Mutating a nanobody against Tenebrionidae odorant binding protein C07

A tyrosine was the lone aromatic residue in a mostly helical site on odorant binding protein C07 from Tenebrionidae, where it sat among aliphatic side chains and two arginines. All structures and binding outcomes here were computed, not measured.

Target: MENRLVLLIVINTLLLAQAAAKQDFHKKCLASSGANADTIAKVRNGKFSNDPQTQKYFGCMLRSVGVVNQAGQLQVAALRKQVPKDMKRDEAMKIYMSCKDKKGANNDETAYLLYKCFWEASPRHVKIDGQ

Starting nanobody: QVQLVESGGGSVQAGGSLRLSCAASGNTGNILSMGWFRQGPGKEREGVASINILIDDTYYTDSVKGRFTISQDNAKNTIYLQMNSLKPEDTAMYFCAGTTGPSGRLLSPSYVDYWGRGTQVTVSS

Backbone model:
């Protein structure tokens, strides 16, 4: 009985810490990009805008979770963590192969194009920024 | 530039175990699959085991299935080959390999983009 209670407390504490870390990136990247929070919420629902602030926000987010490095290059090992575990293997590979070569005029635009590509190419709208 | 550095080779008695490591360094972010090849005396280099970095799929040649296990540690850019129940016929130079190409079993040398220098494994009877 007590061992099961301790396990539940530990699991709940870990979940709260993960949620807090994700919210820290979001707040940090809003501040550093100057992006509008309502605009970002719309992008996450498929209403993509193309302003520089939105690009900077997603650049910051993808770098924070490690999906891209400082040079804007996609990181396969970090991307694996963003793919749903119940997604079929051939679907995940198909999406990766269709999106991996997206490039913009700079690293922030490249990151945003990668985010958009994964969202659009997957029926479940995979979000590679950790949110 | 990518470098693959193997370690963990050596000599063991038949029935023993060894763990090989391969650390990848340089511009490694686009490596999609990594694996192990081996070349015994007078034999062609053959695929042993591979792992797809994105989806964690593993593949093994039949002669090692159930005895060898490939795994990855993404934080260290390292793959491992745990070799159990070793036999004299497992004696070979073991090479780490990597590819940026389309997903698949990394079982043919023609698909390899990057090779390590190899580490010797010797299994005595």
């Amino acid at each position: 009985m007590e061992n099961r209670l301790v396990l539940l407390i530990v699991i709940n504490t870990l979940l709260l810490a993960q949620a807090a870390a994700k919210q820290d990136f979001h707040k940090k990247c809003l501040a550093s990009s100057g992006a509008n929070a309502d605009t970002i919420a719309k992008v996450r629902n498929g209403k993509f805008s193309n302003d520089p602030q939105t690009q900077k926000y997603f650049g910051c987010m993808l770098r924070s979770v490690g999906v891209v490095n400082q040079a804007g290059q996609l990181q396969v090992a970090a991307l694996r963590k963003q793919v749903p575990k119940d997604m079929k293997r051939d679907e995940a590979m198909k999406i990766y192969m269709s999106c991996k070569d997206k490039k913009g005029a700079n690293n922030d635009e490249t990151a945003y194009l990668l985010y958009k590509c994964f969202w659009e190419a997957s029926p479940r709208h995979v979000k590679i920024d950790g949110q | 530039q990518v470098q693959l550095v193997e370690s963990g080779g050596g000599s063991v008695q038949a029935g023993g175990s060894l763990r090989l490591s391969c650390a990848a360094s340089g511009n490694t972010g686009n490596i999609l699959s990594m694996g192990w090849f081996r070349q015994g005396p007078g034999k062609e280099r053959e695929g042993v085991a591979s792992i797809n970095i994105l989806i964690d799929d593993t593949y093994y040649t039949d002669s090692v299935k159930g005895r060898f296990t490939i795994s990855q540690d993404n934080a260290k850019n390292t793959i491992y080959l745990q070799m159990n129940s070793l036999k004299p016929e497992d004696t070979a130079m073991y090479f780490c390999a990597g590819t940026t190409g389309p997903s698949g079993r990394l079982l043919s040398p023609s698909y390899v983009d990057y090779w390590g220098r190899g580490t010797q494994v010797t299994v005595s009877s």

Numbering is sequential along each chain, with no antibody scheme. Mutations are always in the binder, and each variant was built on and compared with the best design so far, the template.

1. L32D/I53L changed CDR1's L32, which lay against target M93 and Y96, and CDR2's I53, which touched target V76 and A77. Following these mutations, predicted binding was greatly reduced. No reliable pose emerged. Burying a carboxylate against nonpolar residues was the likelier problem, though I53L was never tested alone.

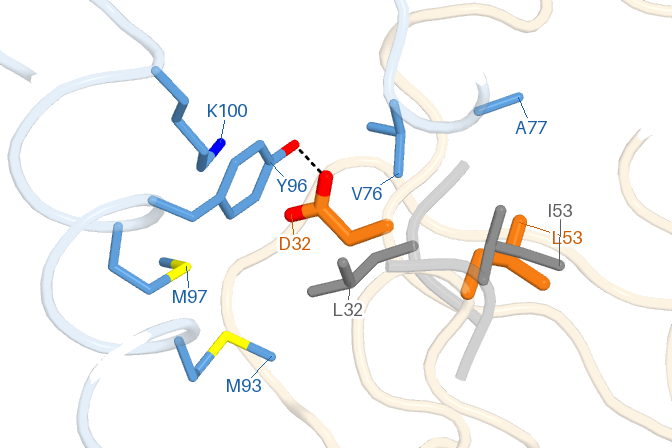
L32D/I53L near target V76, A77, M93 and Y96, with old side chains gray, new ones orange and target residues blue. These views use one predicted model apiece and draw its polar contacts as dashes; the text counts only contacts that most of the models share.

2. L32F/S103I altered the same leucine and CDR3's S103, which rested on target M93. The modelled complex was much weaker and had no dependable geometry. Both replacements were larger, so crowding around that methionine was plausible.

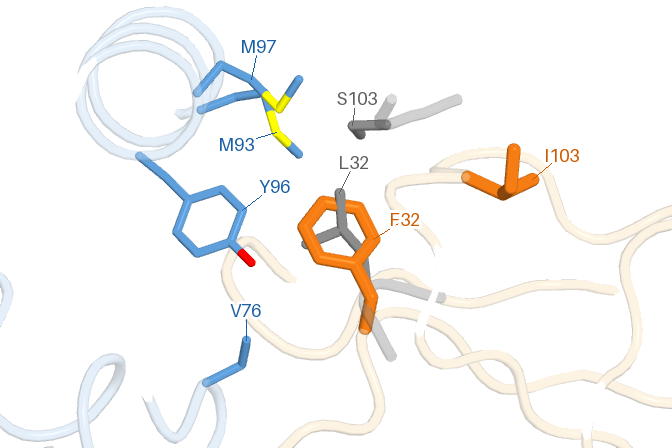
L32F/S103I beside target M93, Y96 and M97.

3. N52I/I55T changed two CDR2 residues: N52 grazed target M93, and I55 lay against target R89 and M93. The predicted interface was likely better than the template's, and this variant replaced it. I52 packed against both target residues, while T55 kept only R89. Binder Y59 gained a hydrogen bond to R89 as binder D57 lost its salt bridge there. Isoleucine probably suited the methionine and the arginine's nonpolar stem.

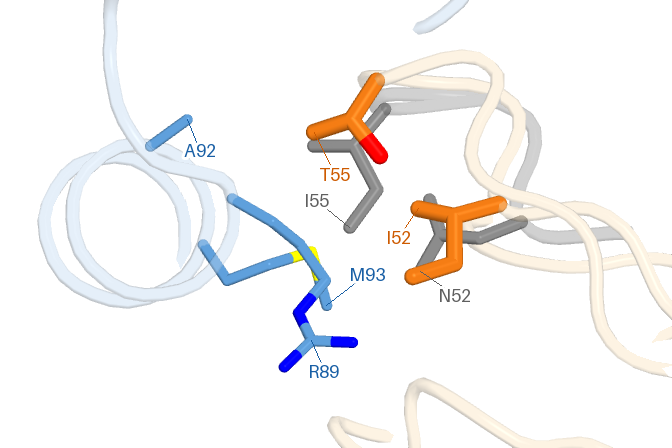
N52I/I55T with target R89, A92 and M93.

4. L54P/D57E replaced CDR2's L54, nestled among target V76, L79, A92 and Y96, and D57, which leaned on target R89. Predicted affinity was severely compromised. No pose could be trusted, but proline may have distorted the loop while giving up leucine's reach.

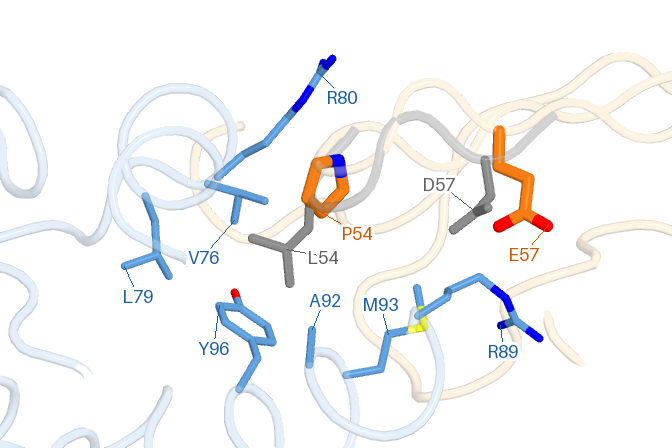
L54P/D57E with target V76, L79, R89, A92 and Y96.

5. I52S/T55N changed I52, in contact with target R89 and M93, and T55, in contact with R89. Afterwards, computed binding was sharply reduced, with no settled pose. Lost nonpolar surface may have contributed, but the starting design had managed with a polar residue at 52.

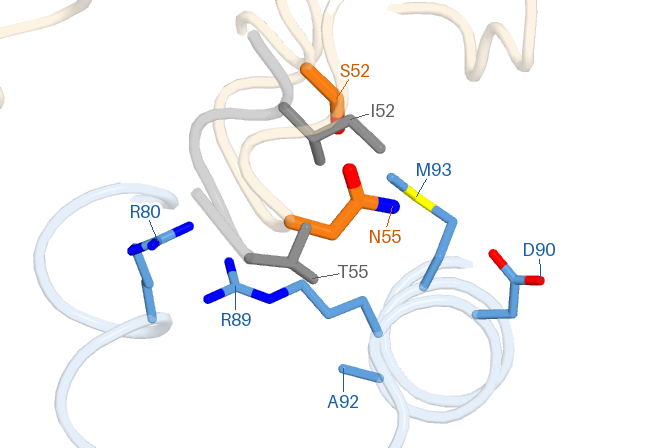
I52S/T55N near target R89, A92 and M93.

6. N30F/D56E altered CDR1's N30, which skimmed target L74, V76 and Y96, and CDR2's D56, salt-bridged to target R80. With these introduced, the complex was predicted to be far weaker. The model found no convincing placement. Since glutamate kept the charge, either its length or the ring's bulk could have been responsible.

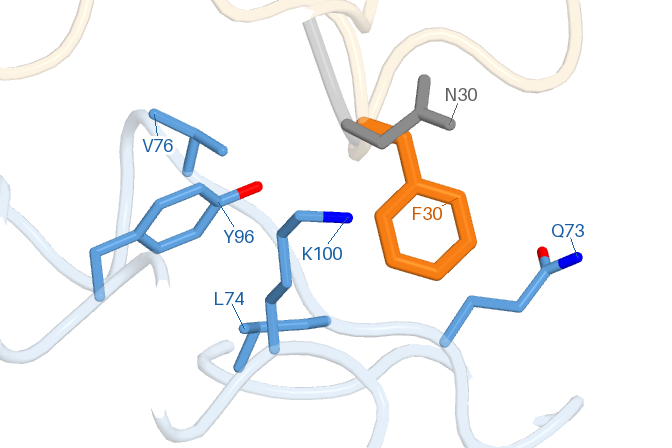
N30F beside target L74, V76 and Y96.

7. T28I/S108R changed a CDR1 residue and a CDR3 residue, neither in steady contact with the target. The modelled interface was likely better than the template's, so both mutations were carried forward. The new side chains made no lasting contact either, although binder G104 gained a backbone hydrogen bond to target R89. Any benefit was presumably indirect, perhaps through loop shape.

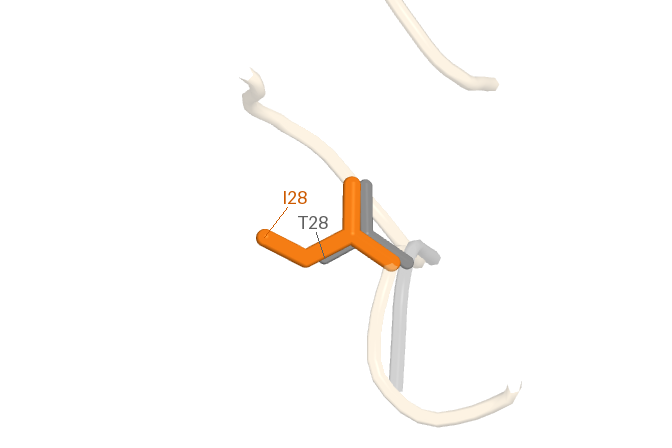
T28I, with no target residue close enough to draw.

8. I52N/D57S replaced two residues that lay against target R89. Expected affinity was compromised. N52 only brushed target M93, and although S57 touched and hydrogen-bonded to R89, binder Y59 and G104 lost their bonds to it. New contacts from binder L54 and T55 evidently did not compensate. This supported isoleucine at 52, without excluding a cost from D57S.

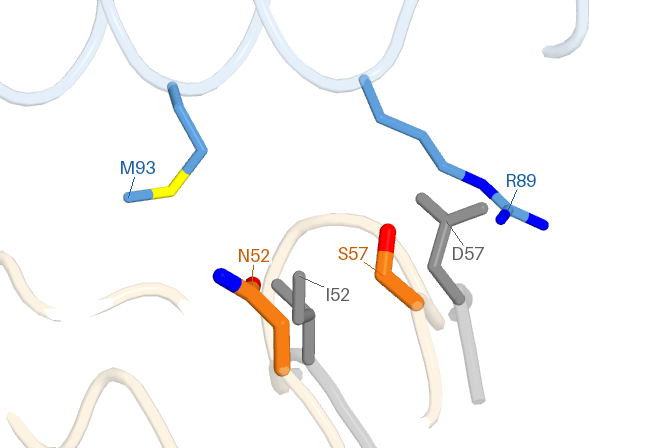
I52N/D57S with target R89 and M93.

9. N30F/L54E changed N30, at the edge of target L74, V76 and Y96, and L54, packed against target V76, L79, V83 and Y96. Following the pair, predicted binding fell steeply and no credible pose remained. A charge would be expected to suit that greasy patch poorly, though N30F was also suspect.

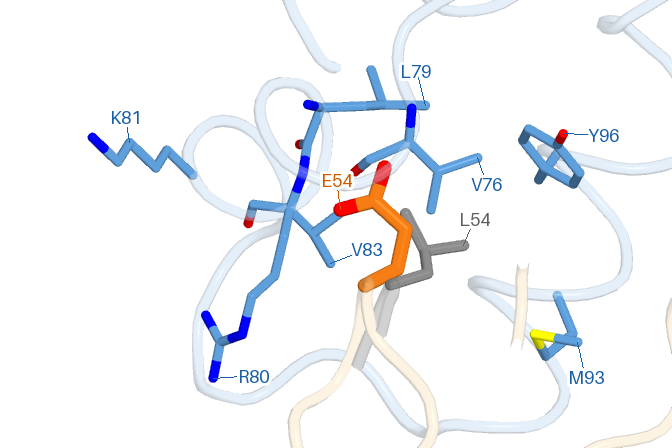
L54E laid onto the template's pose, near target V76, L79, V83 and Y96.

10. S33V/G104T altered CDR1's S33, which had no regular target contact, and CDR3's G104, whose backbone hydrogen-bonded to target R89. The predicted complex was tighter, and this became the template. V33 also stayed off the target, while T104 packed against R89 in place of the backbone bond. Threonine may have supplied useful surface, or valine may have steadied CDR1.

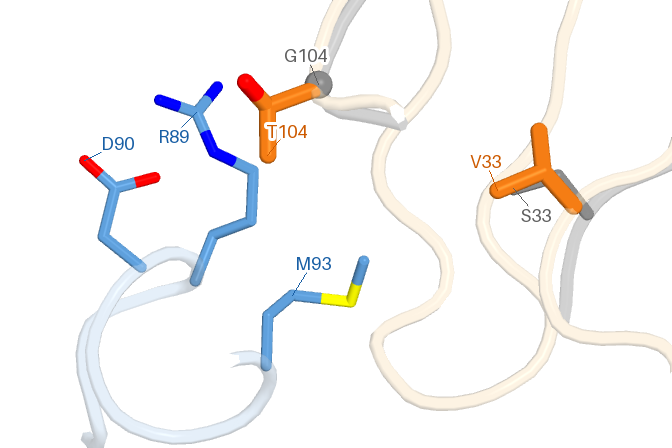
S33V/G104T with target R89, D90 and M93.

11. D56F/Y59D replaced D56, the salt-bridge partner of target R80, and CDR2's Y59, hydrogen-bonded to target R89. The computed interface was likely far worse than the template's. F56 still lay against R80, but D59 made no stable contact. Binder framework residue N74 lost its hydrogen bond to R80, and binder T104 left R89. Disrupting polar contacts at both arginines probably explained the drop.

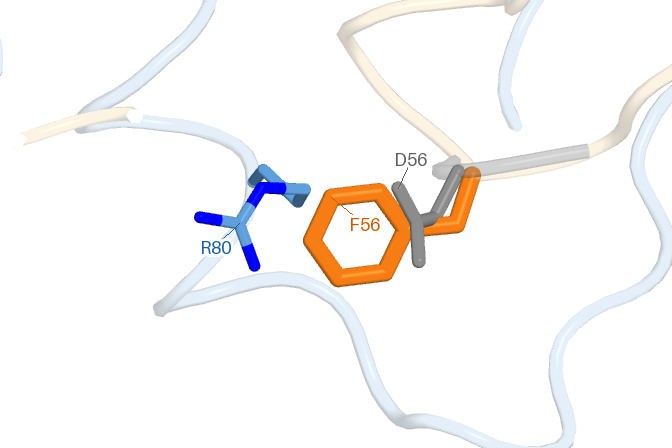
D56F beside target R80.

12. L32F/T104G changed L32, now touching target V76, M93 and Y96, and T104, resting on target R89. Predicted affinity was badly compromised. F32 kept M93 and Y96 but lost V76, and G104 only grazed M93. Binder L54 lost target V76, V83 and A92, although D57 regained its salt bridge to R89. Earlier templates had tolerated G104, so the ring probably did most of the harm by dislodging L54.

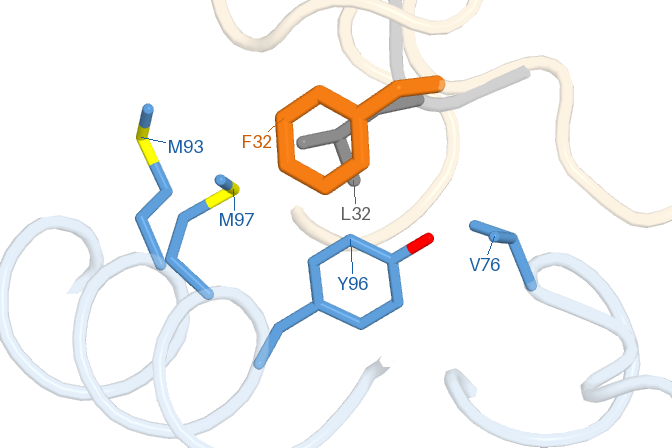
L32F among target V76, M93, Y96 and M97.

13. D56G/S103D removed the aspartate paired with target R80 and changed S103, by now only brushing target M93. After these mutations, modelled binding was reduced. G56 scarcely reached R80, D103 had no steady partner, and binder N74 again lost its bond to R80. That suggested D56 helped position the arginine for N74.

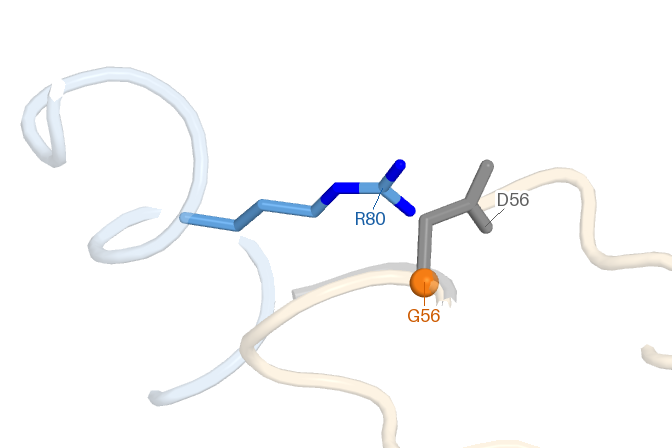
D56G next to target R80.

14. G29L/D56N altered CDR1's G29, whose backbone hydrogen-bonded to that of target V76, and D56, paired with target R80. With both introduced, the predicted complex was much weaker and lacked a reliable pose. Asparagine removed the charge, but the preceding variant had done so at less cost, suggesting that leucine also obstructed the close backbone approach.

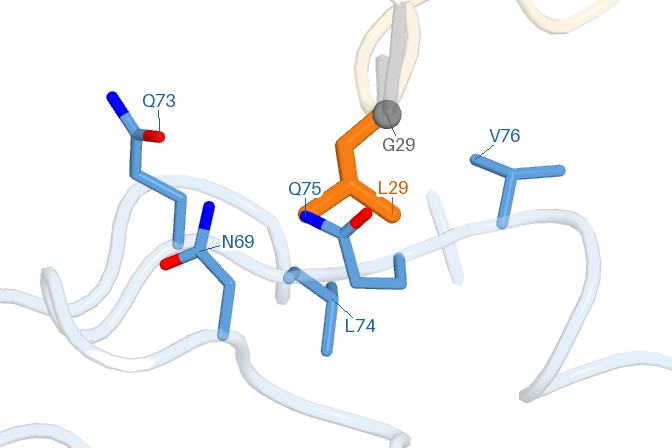
G29L laid onto the template's pose, near target L74, Q75 and V76.

15. L32Y/T55M replaced L32, against target V76, M93 and Y96, and T55, lightly touching target R89 and A92. The predicted interface was likely far worse than the template's. M55 packed on A92, while Y32 kept M93 and Y96 but lost V76. Binder L54 slipped from target V76 and V83 toward R80, and D57 again salt-bridged R89. The resemblance to variant 12 suggested that rings at 32 disturbed the neighboring packing.

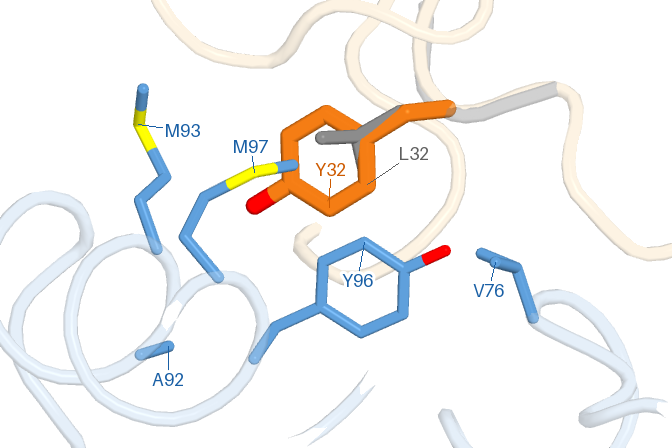
L32Y with target V76, A92, M93 and Y96.

16. N30F/L54Y changed N30, still skirting target L74, V76 and Y96, and L54, surrounded by target V76, L79, V83, A92 and Y96. Expected affinity was heavily compromised, with no trustworthy pose. Tyrosine may have been too large, but every variant containing N30F had fared similarly, so the cause remained open.

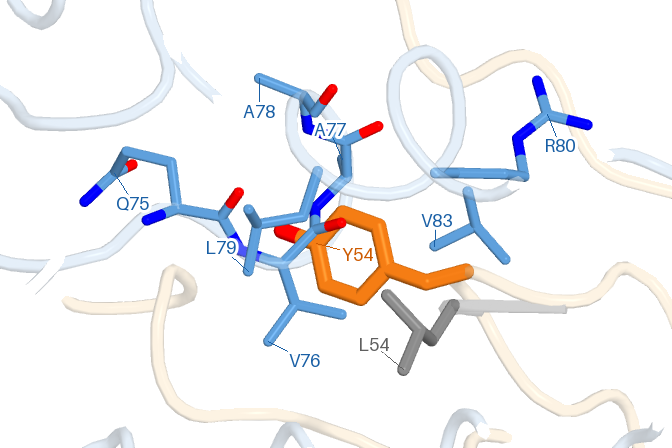
L54Y laid onto the template's pose, near target V76, L79, R80 and V83.

17. L54M/D56T replaced that same well-surrounded leucine and the aspartate bridging to target R80. Following these mutations, predicted binding was greatly reduced, and the pose was unresolved. Methionine was still nonpolar but lacked leucine's branched shape, which may have compounded the loss of the charge.

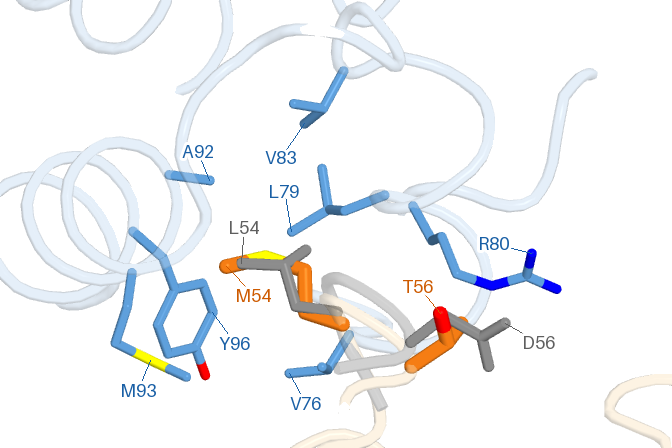
L54M/D56T with target V76, L79, R80, V83 and Y96.

The best design was variant 10, carrying T28I/S33V/N52I/I55T/G104T/S108R. It was predicted to bind far better than the start, with a confidently modelled interface.

Final nanobody: QVQLVESGGGSVQAGGSLRLSCAASGNIGNILVMGWFRQGPGKEREGVASIIILTDDTYYTDSVKGRFTISQDNAKNTIYLQMNSLKPEDTAMYFCAGTTGPSTRLLRPSYVDYWGRGTQVTVSS

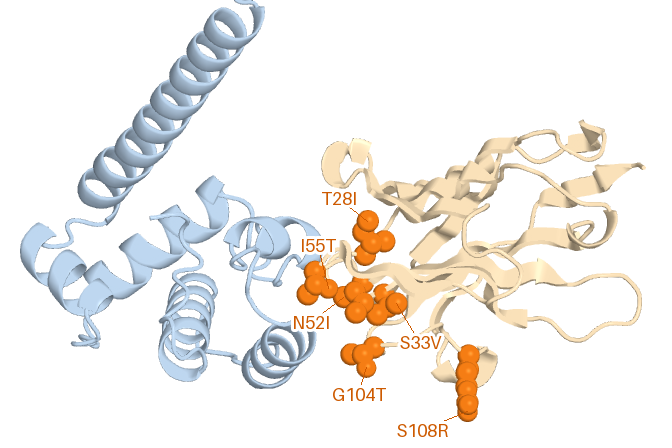
The final complex, with the target pale blue, the binder pale orange and side chains differing from the start as orange spheres.

The predictions favored an aliphatic core, with binder L32 against target V76, M93 and Y96, and binder L54 against target V76, L79, V83, A92 and Y96. Binder I53 and P102 extended it to target A77 and M97, respectively, and glycine at 29 allowed a backbone bond to V76. The target's arginines preferred different partners. R80 was best served by a salt bridge from D56 and a hydrogen bond from N74. R89 favored packing from I52, D57 and T104 with a hydrogen bond from Y59, and restoring its salt bridge did not rescue weaker variants.

The predictions argued against rings or charge at binder position 32, bulk at 29 or 30, and replacing L54 or D56. Because all mutations came in pairs, these preferences remained inferences, best supported where a pattern recurred.